Researcher: The binder covers a mixed patch of its target, a DUF1653 domain-containing protein from Saccharospirillum. Strands, loops and a little helix bring greasy and aromatic side chains together with lysines and acids. The binder is an antibody Fv, and numbering simply runs along each chain.
Target: MGVSVAVVKPGIYQHFKGPTYRVIGLSRHSETEAPLVVYQCLYGDFDLWVRPLESFESQAEWEGEIVERFKWIQPLSEADWLALGKALASDSFSDSSNSEV
Starting design, heavy and light chains: VH: DVQLQESGPSLVKPSQTLSLTCSVTGDSITSDFWSWIRKFPGNRLEYMGYVLRRGRAVYNPSLKSRISITRDTSKNQYYLDLNSVTTEDTATYYCANYALKYWGQGTLVTVSA VL: DIVLTQSPATLSVTPGNSVSLSCRASQSVSILLHWYQQKSHESPRLLIKANNELHSGIPSRFSGSGSGTDFTLSINSVETEDFGMYFCQQTSILGITFGGGTKLEIK

Predicted starting complex, target first:
């Protein structure tokens, strides 16, 4: 009998409204051990975010349909991983600049 | 469904500010990102910039010193201001959502003395 | 700034034949390259996003390929409604730019 492990495919995901993200992988909150998806906005400042796994995998109602909140689109090559990693913005946050969906 | 409509003057004098409004219906402007694009004579497209969900704007570097994109959530509208225009700013201006799935019909703005 | 160079500038084709349109970026844009069609007197429409994802409602004769700096839009068995302008666009950290376009016209 095998042990099931939550897995989030790395690569490009798209939110149902169109914005795209690079999902780096699944992490754990250091204090609660809650699973968190780590992802980079592919817009704005290209900054990093985390989202609870259940929220990331949840469905949404959009235009009368039930859709995936984030849909996996495609993998990334090693070169693409490097390039997008270099694009990570400074860790400065601004209250008015937050744009994550 | 989502509809966008540009409005504003069709003629602007050089050195003035070109100001356009995009009216959005069928969705709240706080739940998407919203863009301005222009098409020059000769069919070249230029992406001008977009406003994010909480109002921060991201601009094409070639326009950064002259462009402002803002919004009014109570009117469900967002705006383009392009300062210090020249005849080279003559174009058809489009508003669109970030994914460029929904577009306005476009409005021709001529910059002429 | 990222320059997107589309070639050829004009492509003449007989309906039923297949074509490939090139977009070359001056620096890597990863997979953040998109393709649009604009017919006369219409607003542009999205064909392909993120290099190779066909947009909803676009015929399967359209496909995208490439990565980094070299990208191709392929149209398998061109139909008469496909004639018009085609633009690539990139949305990387290096900015947001369109290519100069390729005009697809009847031979």

Modeller: Every structure here is a model, so each effect on binding is a computed expectation, not a measurement. In the starting design, heavy D27 forms a salt bridge with the target's K17 and heavy R56 another with its D45. On the other side, light I93 rests against the target's F46 and A87. This design is the first template.

Researcher: The first variant carries two heavy-chain substitutions, D32N in CDR-H1 and L52I in CDR-H2. Real talk, are they bad news for binding?

Modeller: Yes, predicted binding suffers, and the template stays. There, D32 only grazes the target's K17, while L52 rests against its Y43. The variant's modelled pose is too uncertain to say what N32 or I52 touches. Losing a negative charge near a lysine may contribute, but the two substitutions can't be separated.

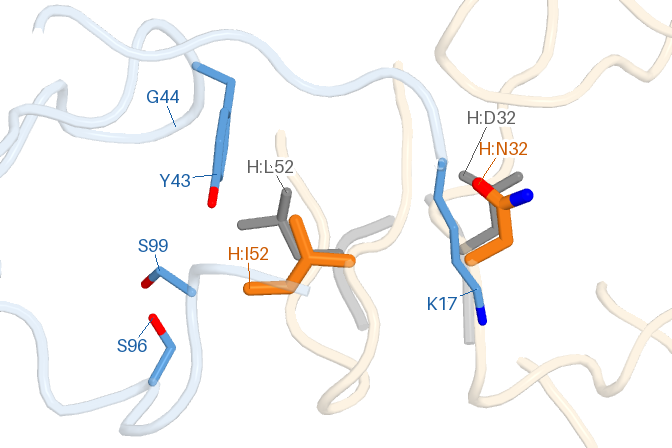
Heavy D32N and L52I near target K17, Y43 and G44, with old side chains gray, new ones orange and target residues blue. The close-ups each come from a single predicted structure, whose polar contacts are dashed; the discussion ignores those that don't recur across predictions.

Researcher: Next is heavy R53H in CDR-H2 with light A50F in CDR-L2. Does the pair disrupt the binder's association with the target?

Modeller: No, association is predicted to be promoted, and both substitutions enter the template. Heavy R53 hydrogen-bonds to the backbone of the target's E100 and touches V101; H53 gives those up for S99. Light A50 has no steady contact, whereas F50 covers I12, T20 and Q74. Light I31 also gains L76, and light L32 gains F46 and L84. Putting a hydrophobic side chain where alanine reached nothing probably helps, though the pair isn't split.

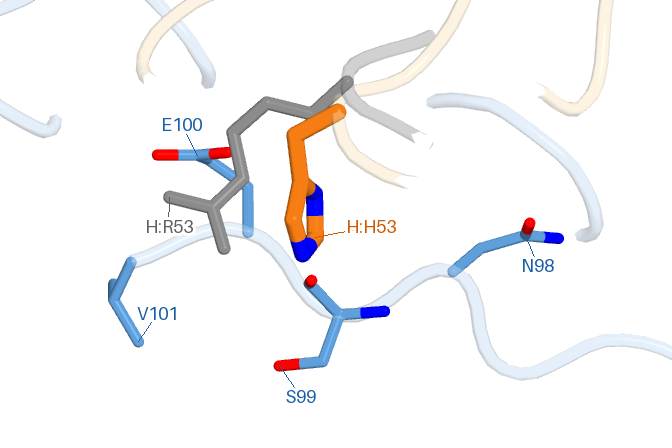
Heavy R53H beside target N98, S99, E100 and V101.

Researcher: Compare the template with a variant carrying heavy D32N and heavy F33T, both in CDR-H1. Which is predicted to bind the target more tightly?

Modeller: The template, by a wide margin, so it stands. D32 lies against the target's K17; N32 hydrogen-bonds to that lysine's backbone instead. F33 covers P19 and Y43, while T33 leaves both and hydrogen-bonds to E100 through its backbone and its side chain. Heavy Y98 also moves from P19 to Y43. Small, polar threonine probably can't replace the hydrophobic cover, but D32N may share the blame.

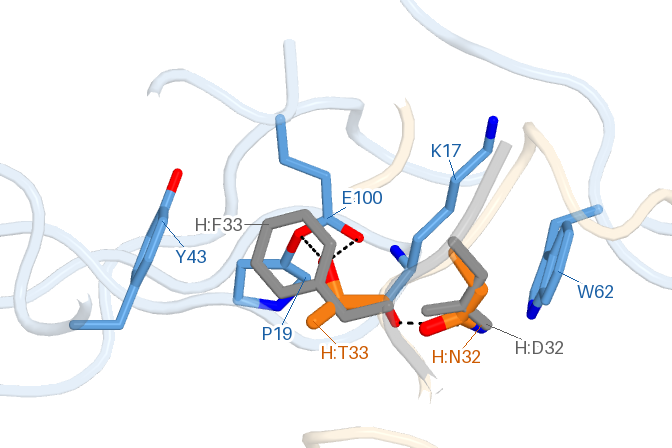
Heavy D32N and F33T with target K17, P19, Y43, W62 and E100.

Researcher: Assume heavy L52M in CDR-H2 and light E53Q in CDR-L2 are introduced. Is binding predicted to drop?

Modeller: No, it's predicted to rise, and both go forward in the template. Heavy L52 touches the target's Y43; M52 touches Y43 and G44. Light E53 sits against I73, and Q53 reaches Q74 as well. Heavy R54 also gains N98. Methionine stays hydrophobic and is longer than leucine, which may suit this spot, but light Q53 could equally matter.

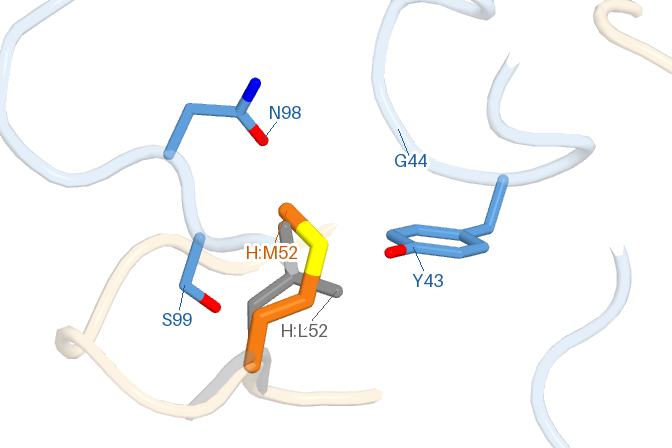
Heavy L52M facing target Y43, G44, N98 and S99.

Researcher: Does the light-chain pair F50L in CDR-L2 and I93W in CDR-L3 leave the predicted affinity intact?

Modeller: No, predicted affinity drops, and the template is kept. F50 covers the target's I12, T20 and I73; L50 keeps only T20. I93 touches F46 and A87, while W93 touches F46, D80, A83 and L84. Elsewhere, heavy S31 loses its hydrogen bond to K17, light K49 loses one to Q14, and light I31 leaves L76. Tryptophan's bulk may cost more than its new neighbours return, but F50L clouds the reading.

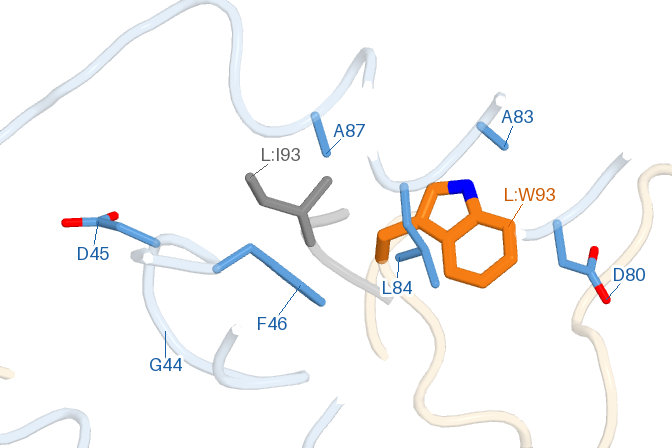
Light I93W among target residues including F46, D80, A83 and L84.

Researcher: Now heavy G55L in CDR-H2 with light S30G in CDR-L1. Is that bad news for binding?

Modeller: Yes, predicted binding suffers badly, so the template doesn't change. Heavy position 55 has no steady target contact with either residue. Light S30 hydrogen-bonds to the target's D80, and G30 merely skims it. Light Q53 loses Q74 too. Glycine has no side chain to keep that hydrogen bond, a likely cause, though G55L can't be cleared.

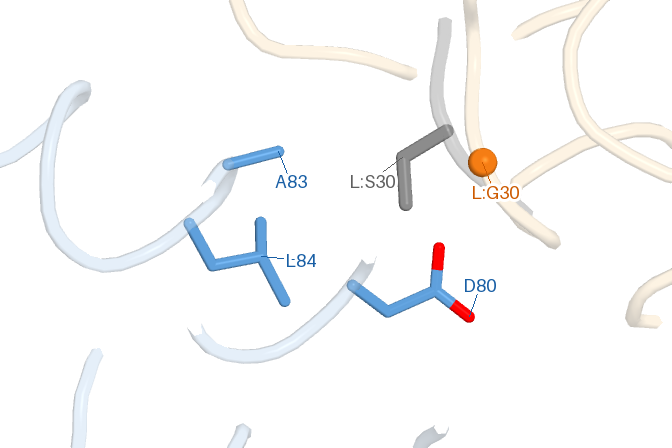
Light S30G by target D80, A83 and L84.

Researcher: What about heavy F33L in CDR-H1 and light V29G in CDR-L1? Do they disrupt association?

Modeller: No, association is predicted to be promoted, and the template takes both. L33 covers the target's P19 and Y43 just as F33 does. Light V29 has no steady contact, while G29 lightly meets S77 and D80. The whole pose shifts: light S30 now sits against L76 and hydrogen-bonds to the backbone of S77, and heavy R54 trades N98 for D95. Heavy Y98 leaves G18, and light I31 leaves I12. Small glycine may favour the new S30 contacts, but leucine's share is unknown.

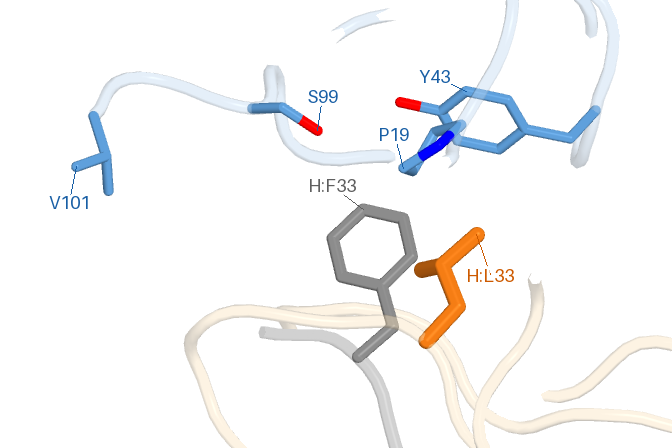
Heavy F33L near target P19, Y43, S99 and V101.

Researcher: Set the template against a variant with heavy Y102F in CDR-H3 and light G29P in CDR-L1. Which is the predicted tighter binder?

Modeller: The template, which therefore stays. Heavy Y102 hydrogen-bonds to the target's E63; F102 rests against W62 instead. Light P29 loses G29's light touch on S77 and D80. The pose shifts again: light S30 drops L76 and the S77 backbone, light I31 regains I12, and heavy R56 swaps D95 for S96. Phenylalanine lacks the hydroxyl needed to keep the E63 bond, a plausible cost, but proline may contribute.

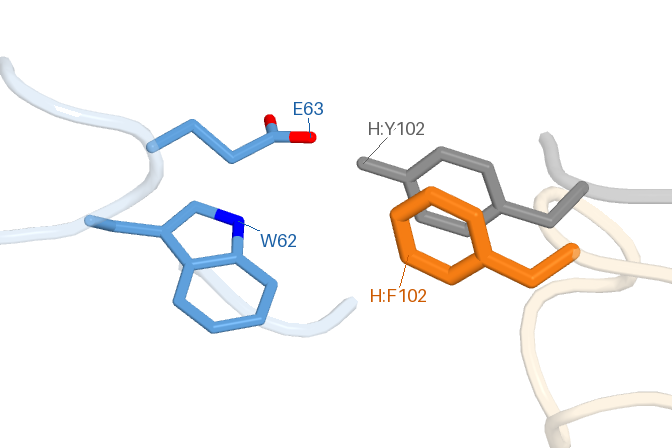
Heavy Y102F with target W62 and E63.

Researcher: Suppose light I31L in CDR-L1 and light S56R in CDR-L2 go in. Should we expect binding to drop?

Modeller: No, it's predicted to stay level, and the template is retained. I31 uses its backbone to hydrogen-bond to the target's Q74, and L31 does the same. S56 reaches nothing steadily, whereas R56 forms a salt bridge with E65. Heavy Y50 also gains Y43. Opposite charges explain the new pairing; the contacts don't explain why it brings no predicted gain.

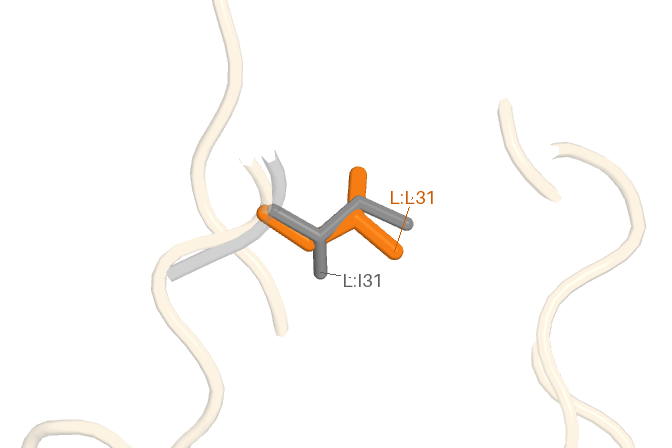
Light I31L, with no target residue close enough to be drawn.

Researcher: Does light H55N, combined with light S56R, both in CDR-L2, leave predicted affinity intact?

Modeller: Yes, it looks intact, with no reason to replace the template. Neither H55 nor N55 has a steady target contact. R56 again forms its salt bridge with the target's E65, while heavy R56 lets go of D95. With position 55 reaching nothing, a small effect there is unsurprising.

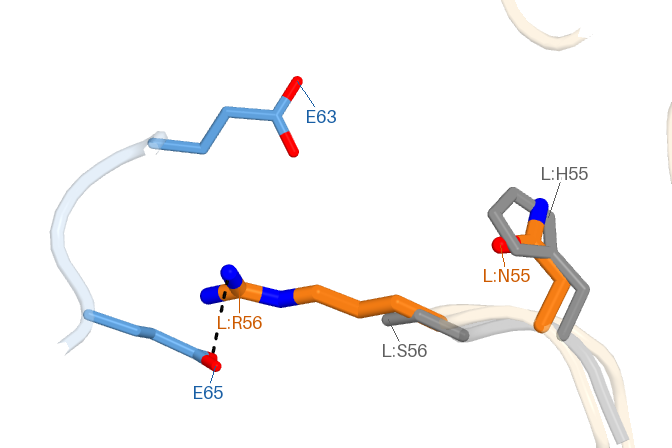
Light H55N and S56R near target E63 and E65.

Researcher: Are heavy L33F in CDR-H1 and heavy V58I in CDR-H2 bad news?

Modeller: Yes, predicted binding suffers, and the template holds. L33 covers the target's P19 and Y43; F33 keeps both and adds S99. V58 only brushes G44, while I58 rests firmly against it. Heavy H53 gains S99 and V101, but heavy R54 and R56 both leave D95. The added contacts don't explain the drop; losing two positive side chains beside an acid might.

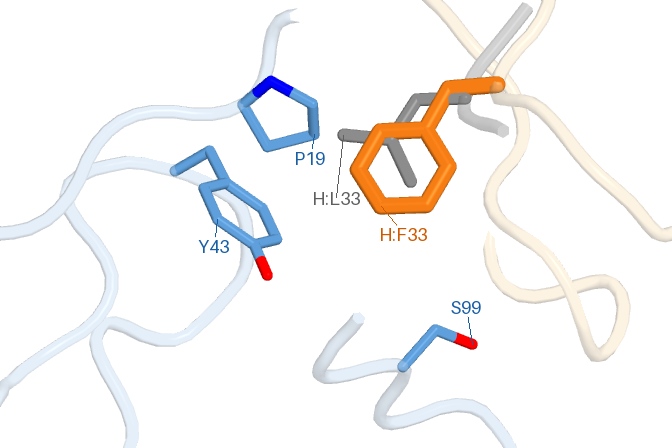
Heavy L33F beside target P19, Y43 and S99.

Researcher: Does light G29I in CDR-L1 with light F50Y in CDR-L2 disrupt association?

Modeller: Yes, severe disruption is predicted, so the template remains. G29's light contact with the target's S77 and D80 disappears with I29. F50 covers Q14 and I73; Y50 turns to T20, with a hydrogen bond. In the shifted pose, light S30 loses L76 and the S77 backbone, heavy Y98 moves from P19 to Y43, and heavy V2 and D27 meet W62. As with G29P, a bulkier residue at 29 coincides with S30's losses, which hints that small size matters there. F50Y may add to the harm.

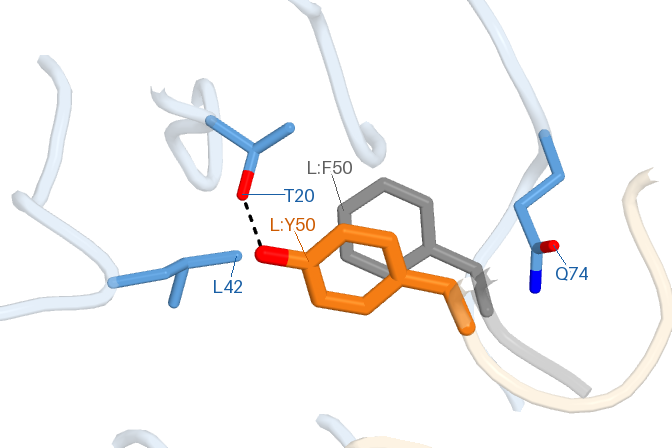
Light F50Y near target T20, L42 and Q74, with the old binder laid onto the new pose.

Researcher: Compare the template with light Q53H in CDR-L2 plus light I93L in CDR-L3. Which is predicted to bind better?

Modeller: Neither; they look equivalent in the predictions, and the template carries on. Q53 hydrogen-bonds to the target's K71, while H53 has no steady contact. I93 touches F46, D80 and L84; L93 keeps the last two. Leucine matches isoleucine in size and hydrophobicity, which probably explains the tolerance at 93.

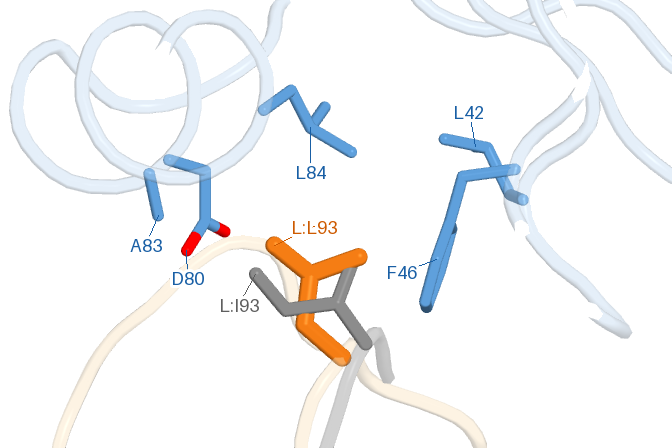
Light I93L among target L42, F46, D80, A83 and L84.

Researcher: If heavy Y50Q in CDR-H2 and heavy K101S in CDR-H3 are introduced, is a drop predicted?

Modeller: Yes, a steep one, and the template is unchanged. Y50 hydrogen-bonds to the backbone of the target's G44; Q50 finds no steady contact. K101 forms a salt bridge with E63, which uncharged S101 can't do. Light Q53 loses K71 as well. Two heavy-chain anchors vanish together, so their shares can't be divided.

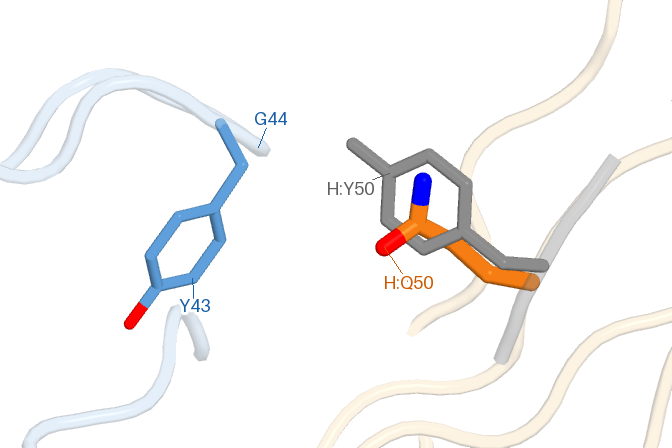
Heavy Y50Q near target Y43 and G44.

Researcher: And heavy K101R in CDR-H3 with light F50V in CDR-L2: is predicted affinity intact?

Modeller: Yes, about the same, so the template stays. R101 leaves the target's E63 and hydrogen-bonds to the backbone of F16. F50 covers Q14 and I73; V50 keeps I73. Light N51 gains a hydrogen bond to Q74, while heavy S31 loses K17, heavy R56 loses D95 and light L32 loses I12. Keeping a positive charge at 101 and a hydrophobic side chain at 50 may explain the tolerance.

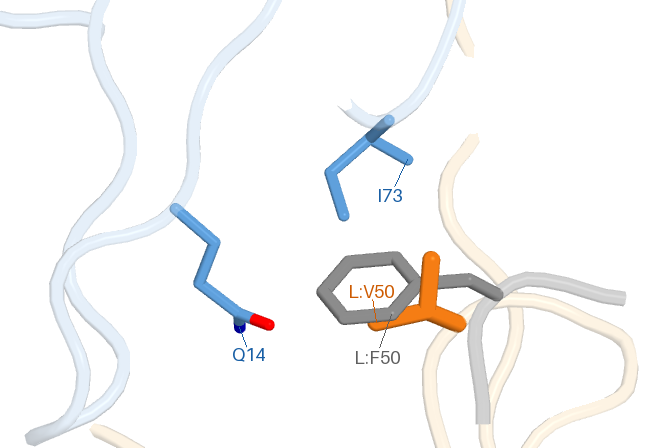
Light F50V beside target Q14 and I73.

Researcher: That's the last variant. Which design comes out on top?

Modeller: The template formed when heavy F33L and light V29G joined heavy R53H and L52M and light A50F and E53Q. It's predicted to bind far better than the starting design.
Final design, heavy and light chains: VH: DVQLQESGPSLVKPSQTLSLTCSVTGDSITSDLWSWIRKFPGNRLEYMGYVMHRGRAVYNPSLKSRISITRDTSKNQYYLDLNSVTTEDTATYYCANYALKYWGQGTLVTVSA VL: DIVLTQSPATLSVTPGNSVSLSCRASQSGSILLHWYQQKSHESPRLLIKFNNQLHSGIPSRFSGSGSGTDFTLSINSVETEDFGMYFCQQTSILGITFGGGTKLEIK

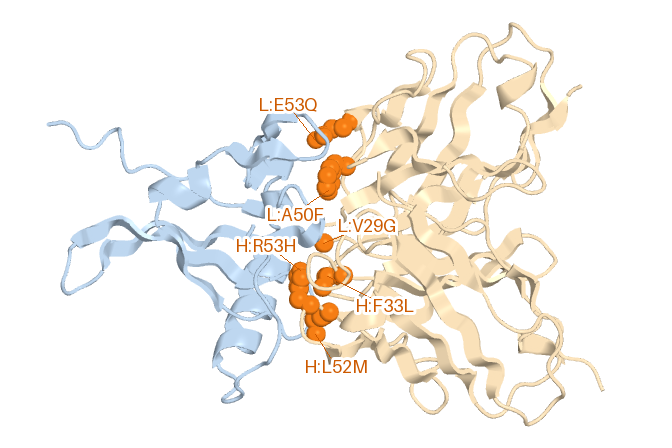
The whole final complex, target pale blue and binder pale orange, with side chains that differ from the start as orange spheres.

Researcher: So what does this target want from a binder?

Modeller: On the heavy chain, the predictions favor a hydrophobic side chain at 33, against the target's P19 and Y43. Leucine looks better than phenylalanine, though always alongside another substitution, and threonine fares far worse. Methionine at 52 suits Y43 and G44. Keep Y50 for the G44 backbone, Y102 for E63 and a positive charge at 101; each rests on paired evidence. D27 and R56 offer charges that match K17 and D45, but neither is tested. D32 is best left acidic, since both variants with asparagine lose, each with a partner.

On the light chain, the predictions favor S30, which can bond with D80 and the S77 backbone, next to a small glycine at 29. Position 50 wants hydrophobic cover: phenylalanine serves well and valine holds level, while the leucine and tyrosine variants fall in mixed company. At 93, isoleucine or leucine fits, and tryptophan is a risk.

The broader warning is that more contacts don't guarantee a better prediction. Light S56R adds a salt bridge twice for no expected gain, and heavy L33F with V58I adds contacts yet falls behind.